# Side-chain requirements of a helical minibinder against YajD

The site considered here, on the putative HNH nuclease YajD from the Terrabacteria group, posed a problem of mixed chemistry. Leucines, a proline and a tyrosine offered nonpolar surface, but acidic loop residues and helical lysines lay close among them. A binder had to cover the former while accommodating charges of both signs. All structures and effects on binding described below came from computational prediction, and none was measured experimentally.

Target sequence: MPRIRQCRYHDCKKPAYVPKHYCSVHTKYEVEYEKKRQQVFNKKNPKKTKYYNQVIRKRNPIKTEQNRFYHTKEWRTMREVILKRDYYLCQYCKAMGLQNEGNVVDHILPVEKFPEHMRDGKNLVTCCRDCHYWKTRWEEQYYGTGLHHEATDNPALSDIKLIAKLTANLKKQTRENANKSGEKNFIF

Starting binder sequence: MIERIKDLESILERFERKLKELKEKYEELKKNKNPNPEEIKKVRRKIRQVQKIIKAVKERLRELYEEL

The two are predicted to dock like this:
Amino acid sequence: MPRIRQCRYHDCKKPAYVPKHYCSVHTKYEVEYEKKRQQVFNKKNPKKTKYYNQVIRKRNPIKTEQNRFYHTKEWRTMREVILKRDYYLCQYCKAMGLQNEGNVVDHILPVEKFPEHMRDGKNLVTCCRDCHYWKTRWEEQYYGTGLHHEATDNPALSDIKLIAKLTANLKKQTRENANKSGEKNFIF
Amino acid sequence: MIERIKDLESILERFERKLKELKEKYEELKKNKNPNPEEIKKVRRKIRQVQKIIKAVKERLRELYEEL
């Protein structure tokens, strides 16, 4: 089975067959794309070196501390305590009247914004991967956490059911926007 | 329970104040002879976001009052 990817031409819905990046209609752009791509690969890219030095090495200290914490015995012990406390059930799903297994321990208040709560067990709940994904997307908008987001001054929300409702609303709205717009959706 | 209600009531008050400020900004931008359409679109989006948050907080507060 040939692998496919979306044609890179703006608003094109036709497939491109790997290793090509454009469909048969837009094949003329393939040559220019490959020229630019090869020029980047054939040079040592100073922008990549600058990005590494400015971003990777000087990453947000809170995120560095959070990552270090996740590799400690303290975290592993806390994680098991929270999973057992919650009977391995997603607490965001439970708040919405659903029963679903959880395998992630989530910080209710994100550590990036509230580093003082990183080790607070009251700030930890078991969640499933789907809730964790959508809660992270909600946090990025609500608090301005993550890459490429501006920080907000929105107040801390720690009510599980409210957070679950807001997260579900974002998931629903994102799916509805993708369906209504149609234009940027993958047809494949 | 009472502490959770007081927290959410405080949060609601903050968002209602923010909504009033955003609506005033929106009206100010609309009065400009040559308004920046990206700024107007941005403020309208923020208004809709805050309105959705206010609605969710009010619903949650109603649920908590019913549990008293």
């Amino acid at each position: 089975m040939p692998r496919i990817r979306q044609c890179r031409y703006h608003d094109c819905k036709k497939p491109a067959y790997v290793p090509k990046h454009y469909c048969s209609v837009h094949t003329k752009y393939e040559v220019e794309y490959e020229k630019k791509r090869q020029q980047v690969f054939n040079k040592k890219n100073p922008k990549k070196t600058k990005y590494y030095n400015q971003v990777i090495r000087k990453r947000n200290p809170i995120k560095t501390e959070q990552n270090r914490f996740y590799h400690t015995k303290e975290w592993r012990t806390m994680r098991e305590v929270i999973l057992k406390r919650d009977y391995y059930l997603c607490q965001y799903c439970k708040a919405m009247g659903l029963q679903n297994e959880g395998n992630v321990v989530d910080h209710i208040l994100p550590v990036e914004k509230f580093p003082e709560h990183m080790r607070d067990g009251k700030n930890l709940v078991t969640c499933c991967r789907d809730c964790h994904y959508w809660k992270t997307r909600w946090e990025e908008q609500y608090y301005g956490t993550g890459l490429h987001h501006e920080a907000t001054d929105n107040p801390a929300l720690s009510d599980i059911k409210l957070i679950a409702k807001l997260t579900a609303n974002l998931k629903k709205q994102t799916r509805e926007n993708a369906n209504k717009s149609g234009e940027k959706n993958f047809i494949f | 329970m009472i502490e959770r209600i007081k927290d959410l009531e405080s949060i609601l008050e903050r968002f209602e104040r923010k909504l009033k400020e955003l609506k005033e900004k929106y009206e100010e931008l609309k009065k400009n002879k040559n308004p920046n359409p990206e700024e107007i679109k941005k403020v309208r989006r923020k208004i809709r976001q805050v309105q959705k948050i206010i609605k969710a907080v009010k619903e949650r507060l109603r649920e908590l009052y019913e549990e008293l």

The binder was a 68-residue design with two helices, and every residue mentioned with a higher number belongs to the target. Each variant was compared with the template, meaning the best design up to that point.

## 1. Position 63

Mutation of E to G at position 63, in the second helix, was predicted to impair binding. The glutamate had formed salt bridges with target K161 and K165, whereas glycine made no lasting contact. Loss of this charge pairing was the likely cause, although glycine also tends to destabilize helices.

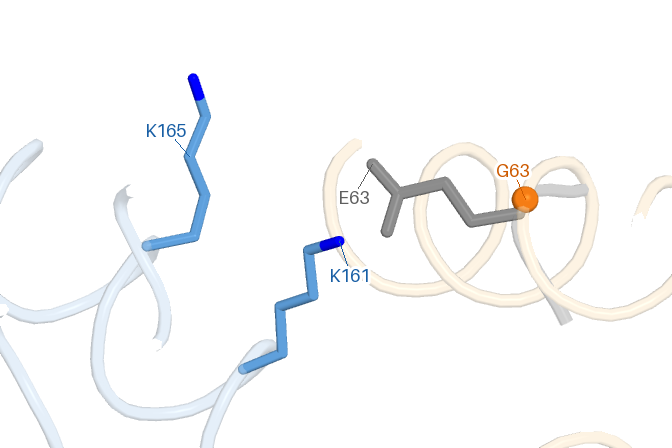
E to G at position 63 beside K161 and K165, with the old side chain gray, the new one orange and target residues blue, as in all close-ups. Here and below, any dashes link polar atoms that lie close in one sampled model; the discussion ignores those that don't recur across predictions.

## 2. Position 11

With I to V at position 11, in the first helix, the variant came out ahead in the prediction and became the template. Valine lay against target P155 and L157, just as isoleucine had. Elsewhere, binder L8 gained contact with target D159, and binder I53 with target F188. The smaller side chain may have let the helix settle more comfortably against the loop.

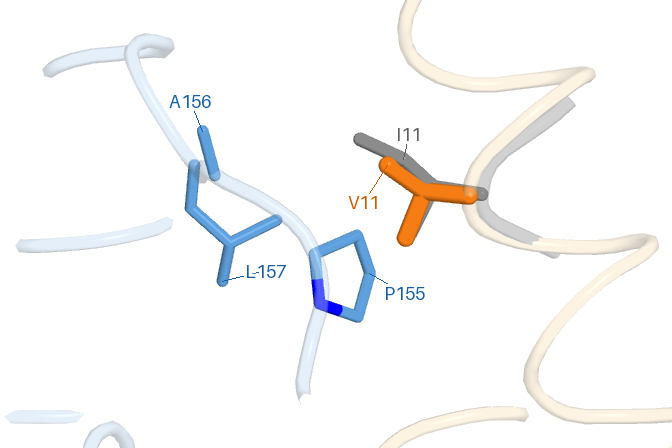
I to V at position 11, with target P155, A156 and L157.

## 3. Position 8

Changing L to F at position 8 gave a much poorer predicted binder. Leucine had rested against target D159 from the first helix, but the phenylalanine variant could not be placed on the target with confidence. A rigid ring may have been too bulky here, though no reliable structure was available to show it.

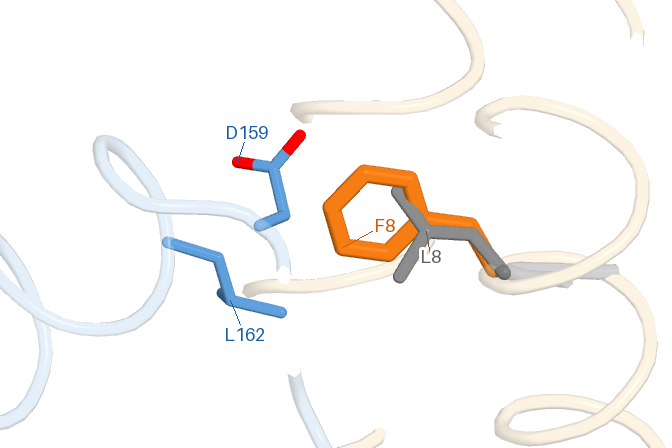
L to F at position 8, with the variant overlaid on the template's pose near target D159 and L162.

## 4. Position 53

The mutation I to V at position 53, in the second helix, was predicted to impair binding severely. Isoleucine had touched target Y142 and F188. In the variant the binder shifted, valine met target Y88 and L89 instead, and binder L8 lost D159. The extra methylene of isoleucine was perhaps needed to fill the space beside Y142 and hold the pose.

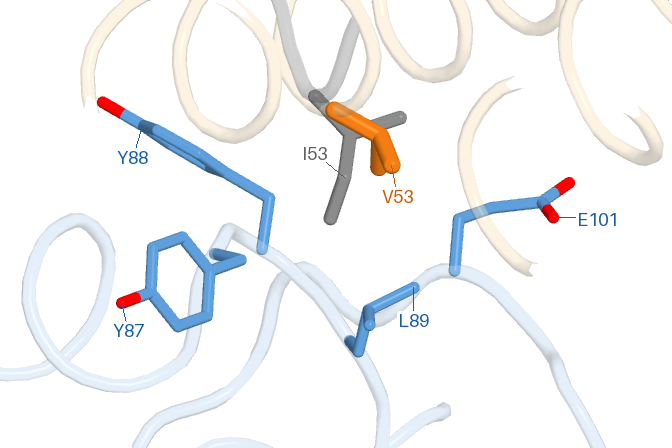
I to V at position 53, with the old binder overlaid on the new pose near target Y87, Y88, L89 and E101.

## 5. Position 41

Replacing K with L at position 41 left predicted binding essentially unchanged, and the template was retained. Neither side chain at this second-helix position engaged the target consistently, so the added hydrophobicity apparently had nothing to cover. Binder I53 lost its contact with target F188 at no evident cost.

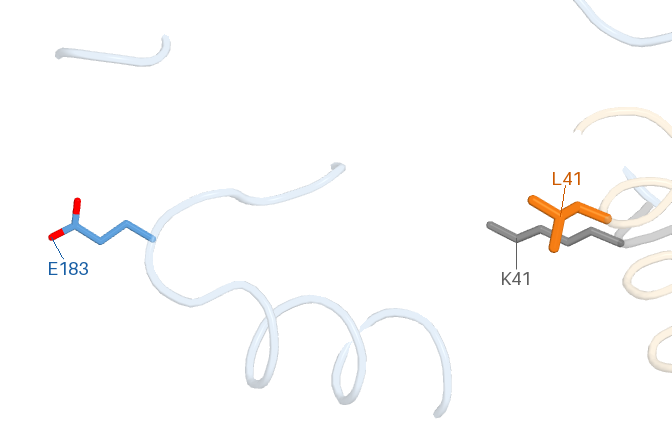
K to L at position 41, with target E183.

## 6. Position 64

The variant carrying L to K at position 64 came out far behind in the prediction. Leucine, near the end of the second helix, had only grazed target D159, and with lysine no dependable pose emerged. Although a lysine might have paired with that aspartate, the result suggested a need for nonpolar character, possibly for packing within the binder itself.

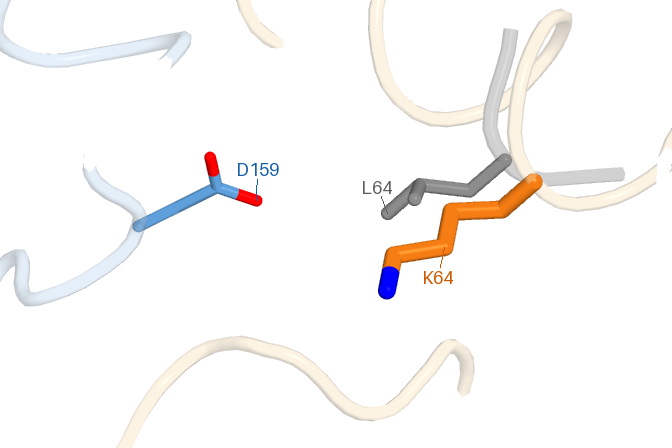
L to K at position 64, with target D159.

## 7. Position 56

Substitution of A to L at position 56 was predicted to improve binding, and this variant became the template. Alanine had scarcely reached target L162 and L166 from the second helix, whereas leucine packed against L166. Better burial of nonpolar surface plausibly outweighed the accompanying losses, namely the contact of binder I53 with F188 and a salt bridge from binder E59 to K165.

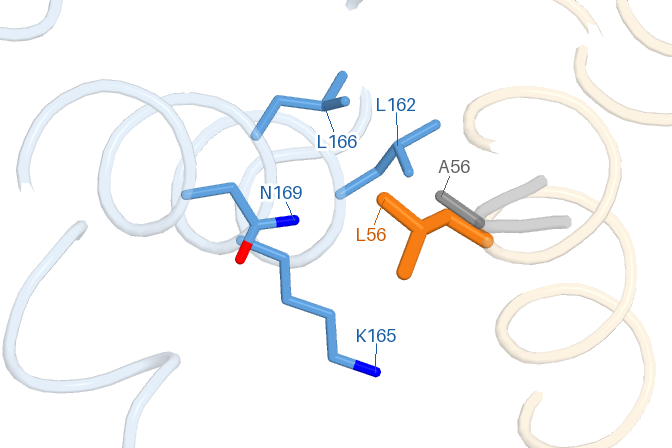
A to L at position 56, with target L162, K165, L166 and N169.

## 8. Position 15

A much poorer predicted binder resulted from F to Q at position 15. The ring had extended from the first helix to target Y142, N154 and P155. Glutamine offered only a hydrogen bond to N154, and binder V11 lost L157. Binder R14 and K46 gained salt bridges to target D153 and E150, respectively, and L56 reached K165, but these additions apparently could not replace the aromatic packing.

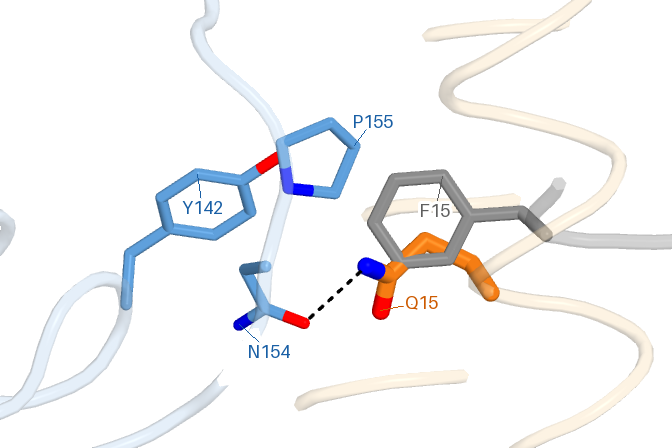
F to Q at position 15, with target Y142, N154 and P155.

## 9. Position 64

Exchanging L for F at position 64 made no appreciable difference to predicted binding, so leucine stayed. Phenylalanine brushed target D159 as lightly as leucine had, while binder I53 regained F188. Taken with the lysine variant, this implied that hydrophobicity mattered more here than exact shape.

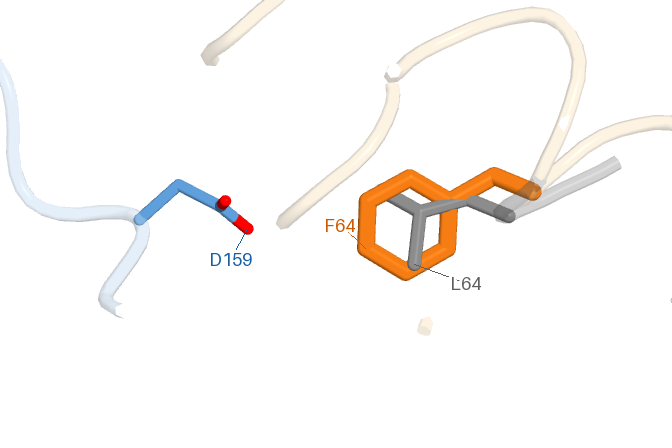
L to F at position 64, with target D159.

## 10. Position 63

With E to Y at position 63, the design fell behind the template in the prediction. The salt bridges to target K161 and K165 disappeared and tyrosine found no stable partner, although binder L56 gained contact with K165. Since both a minimal and a bulky neutral residue had fared worse, the negative charge was probably what this position contributed.

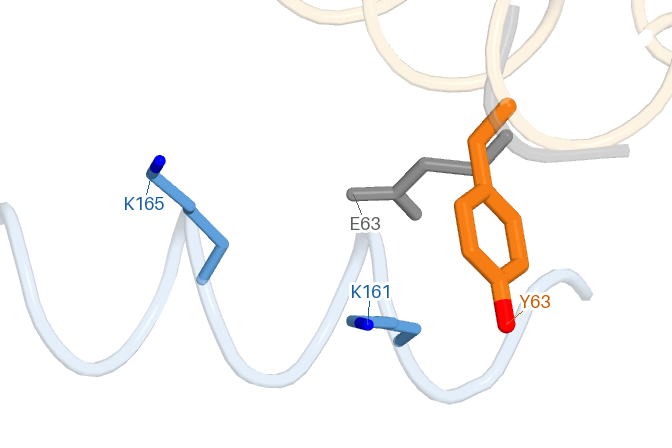
E to Y at position 63, with target K161 and K165.

## 11. Position 60

The charge reversal R to D at position 60 was predicted to impair binding greatly. Arginine, in the second helix, had lain along target D159 and K161 and formed a salt bridge with D159, despite the nearby positive charge of K161. The aspartate variant had no trustworthy pose. Its short acidic side chain would presumably have forfeited that packing and repelled D159.

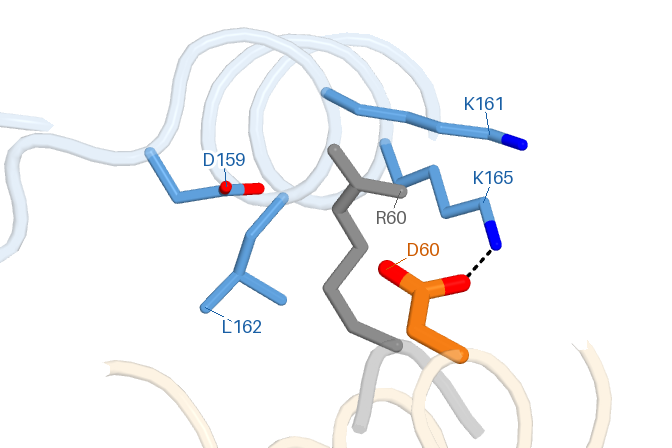
R to D at position 60, with target D159, K161, L162 and K165.

## 12. Position 11

Mutating V to T at position 11 produced a poorer predicted binder. Valine's packing against target P155 and L157 gave way to glancing contacts with P155, A156 and L157, although binder I53 regained F188. Threonine resembles valine in shape but carries a hydroxyl in place of a methyl. Together with the isoleucine comparison, this pointed to a preference for a compact, wholly nonpolar side chain.

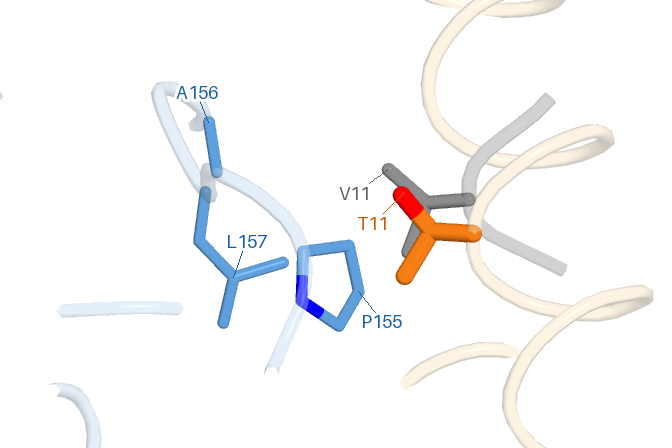
V to T at position 11, with target P155, A156 and L157.

## 13. Position 14

The variant with R to Y at position 14, in the first helix, drew level in the prediction and was not carried forward. Tyrosine preserved arginine's hydrogen bond to the backbone of target D153 and its contact with P155. It also reached N154, while binder K18 lost its salt bridge with D153. Positive charge thus seemed dispensable at position 14.

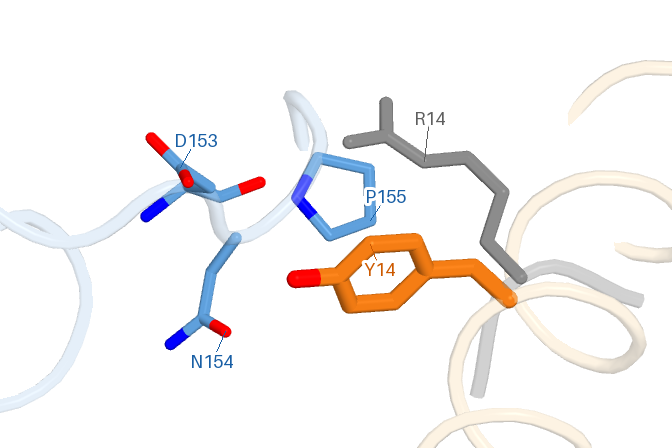
R to Y at position 14, with target D153, N154 and P155.

## 14. Position 52

Changing K to V at position 52, in the second helix, gave a better predicted binder, which became the template. Lysine had made no persistent target contact, and valine only skimmed target N169. Binder L56 and E59 gained packing and a salt bridge, respectively, with K165, while L8 lost D159 and K18 lost its salt bridge with D153. Valine's own contact explained little, but removing a positive charge near the target's lysine-bearing helix may have helped its neighbors engage.

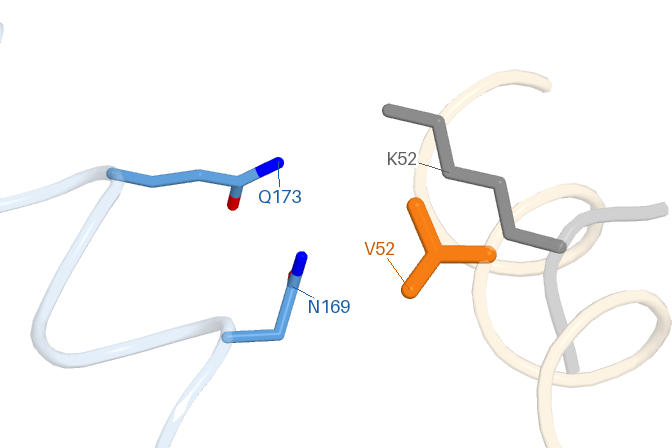
K to V at position 52, with target N169 and Q173.

## 15. Position 57

Predicted binding held about steady after V to T at position 57, and valine was kept. Both side chains packed from the second helix against target L162, and binder L8 recovered contact with D159. A hydroxyl therefore appeared tolerable here, unlike at position 11.

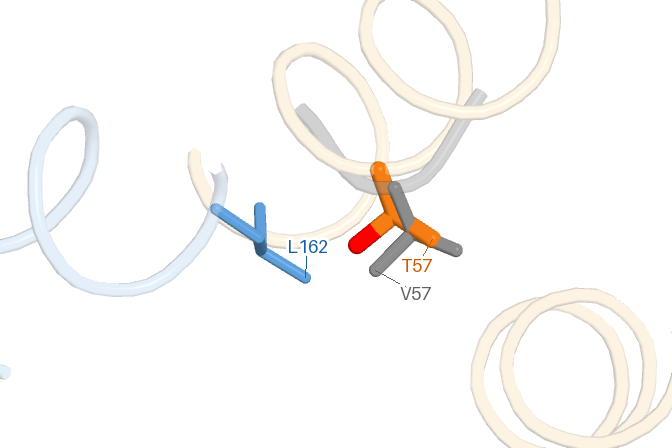
V to T at position 57, with target L162.

## The resulting design and the preferences of the site

The best design combined I to V at position 11, A to L at position 56 and K to V at position 52. It was a far better predicted binder than the starting design, and its interface was modelled with confidence.

Final binder sequence: MIERIKDLESVLERFERKLKELKEKYEELKKNKNPNPEEIKKVRRKIRQVQVIIKLVKERLRELYEEL

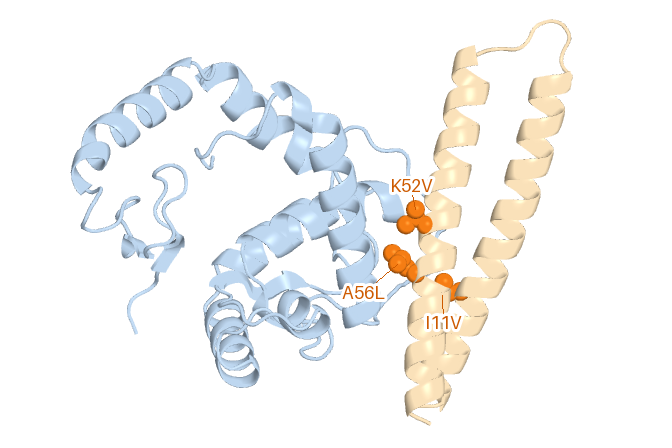
The whole final complex, with the target pale blue, the binder pale orange and side chains differing from the start as orange spheres.

The predictions favored a closely fitted nonpolar center. On the binder, this meant aromatic F15 against target Y142, N154 and P155, compact V11 against P155 and L157, I53 against Y142, and L56 against K165 and L166. Position 57 accepted valine or threonine beside L162, and position 14 accepted arginine or tyrosine as a hydrogen-bond donor to the D153 backbone. Valine was preferred to lysine at position 52.

Around this center, the predictions favored complementary charge, with binder R60 facing target D159 and E63 facing K161 and K165. Binder R4 and E59 also paired with D159 and K165, respectively, but were never varied. The changes to avoid, on this computed evidence, were polar replacements at positions 11 and 15, a shorter side chain at 53, phenylalanine at 8, an acid at 60, loss of the acid at 63, and lysine in place of a hydrophobic residue at 64.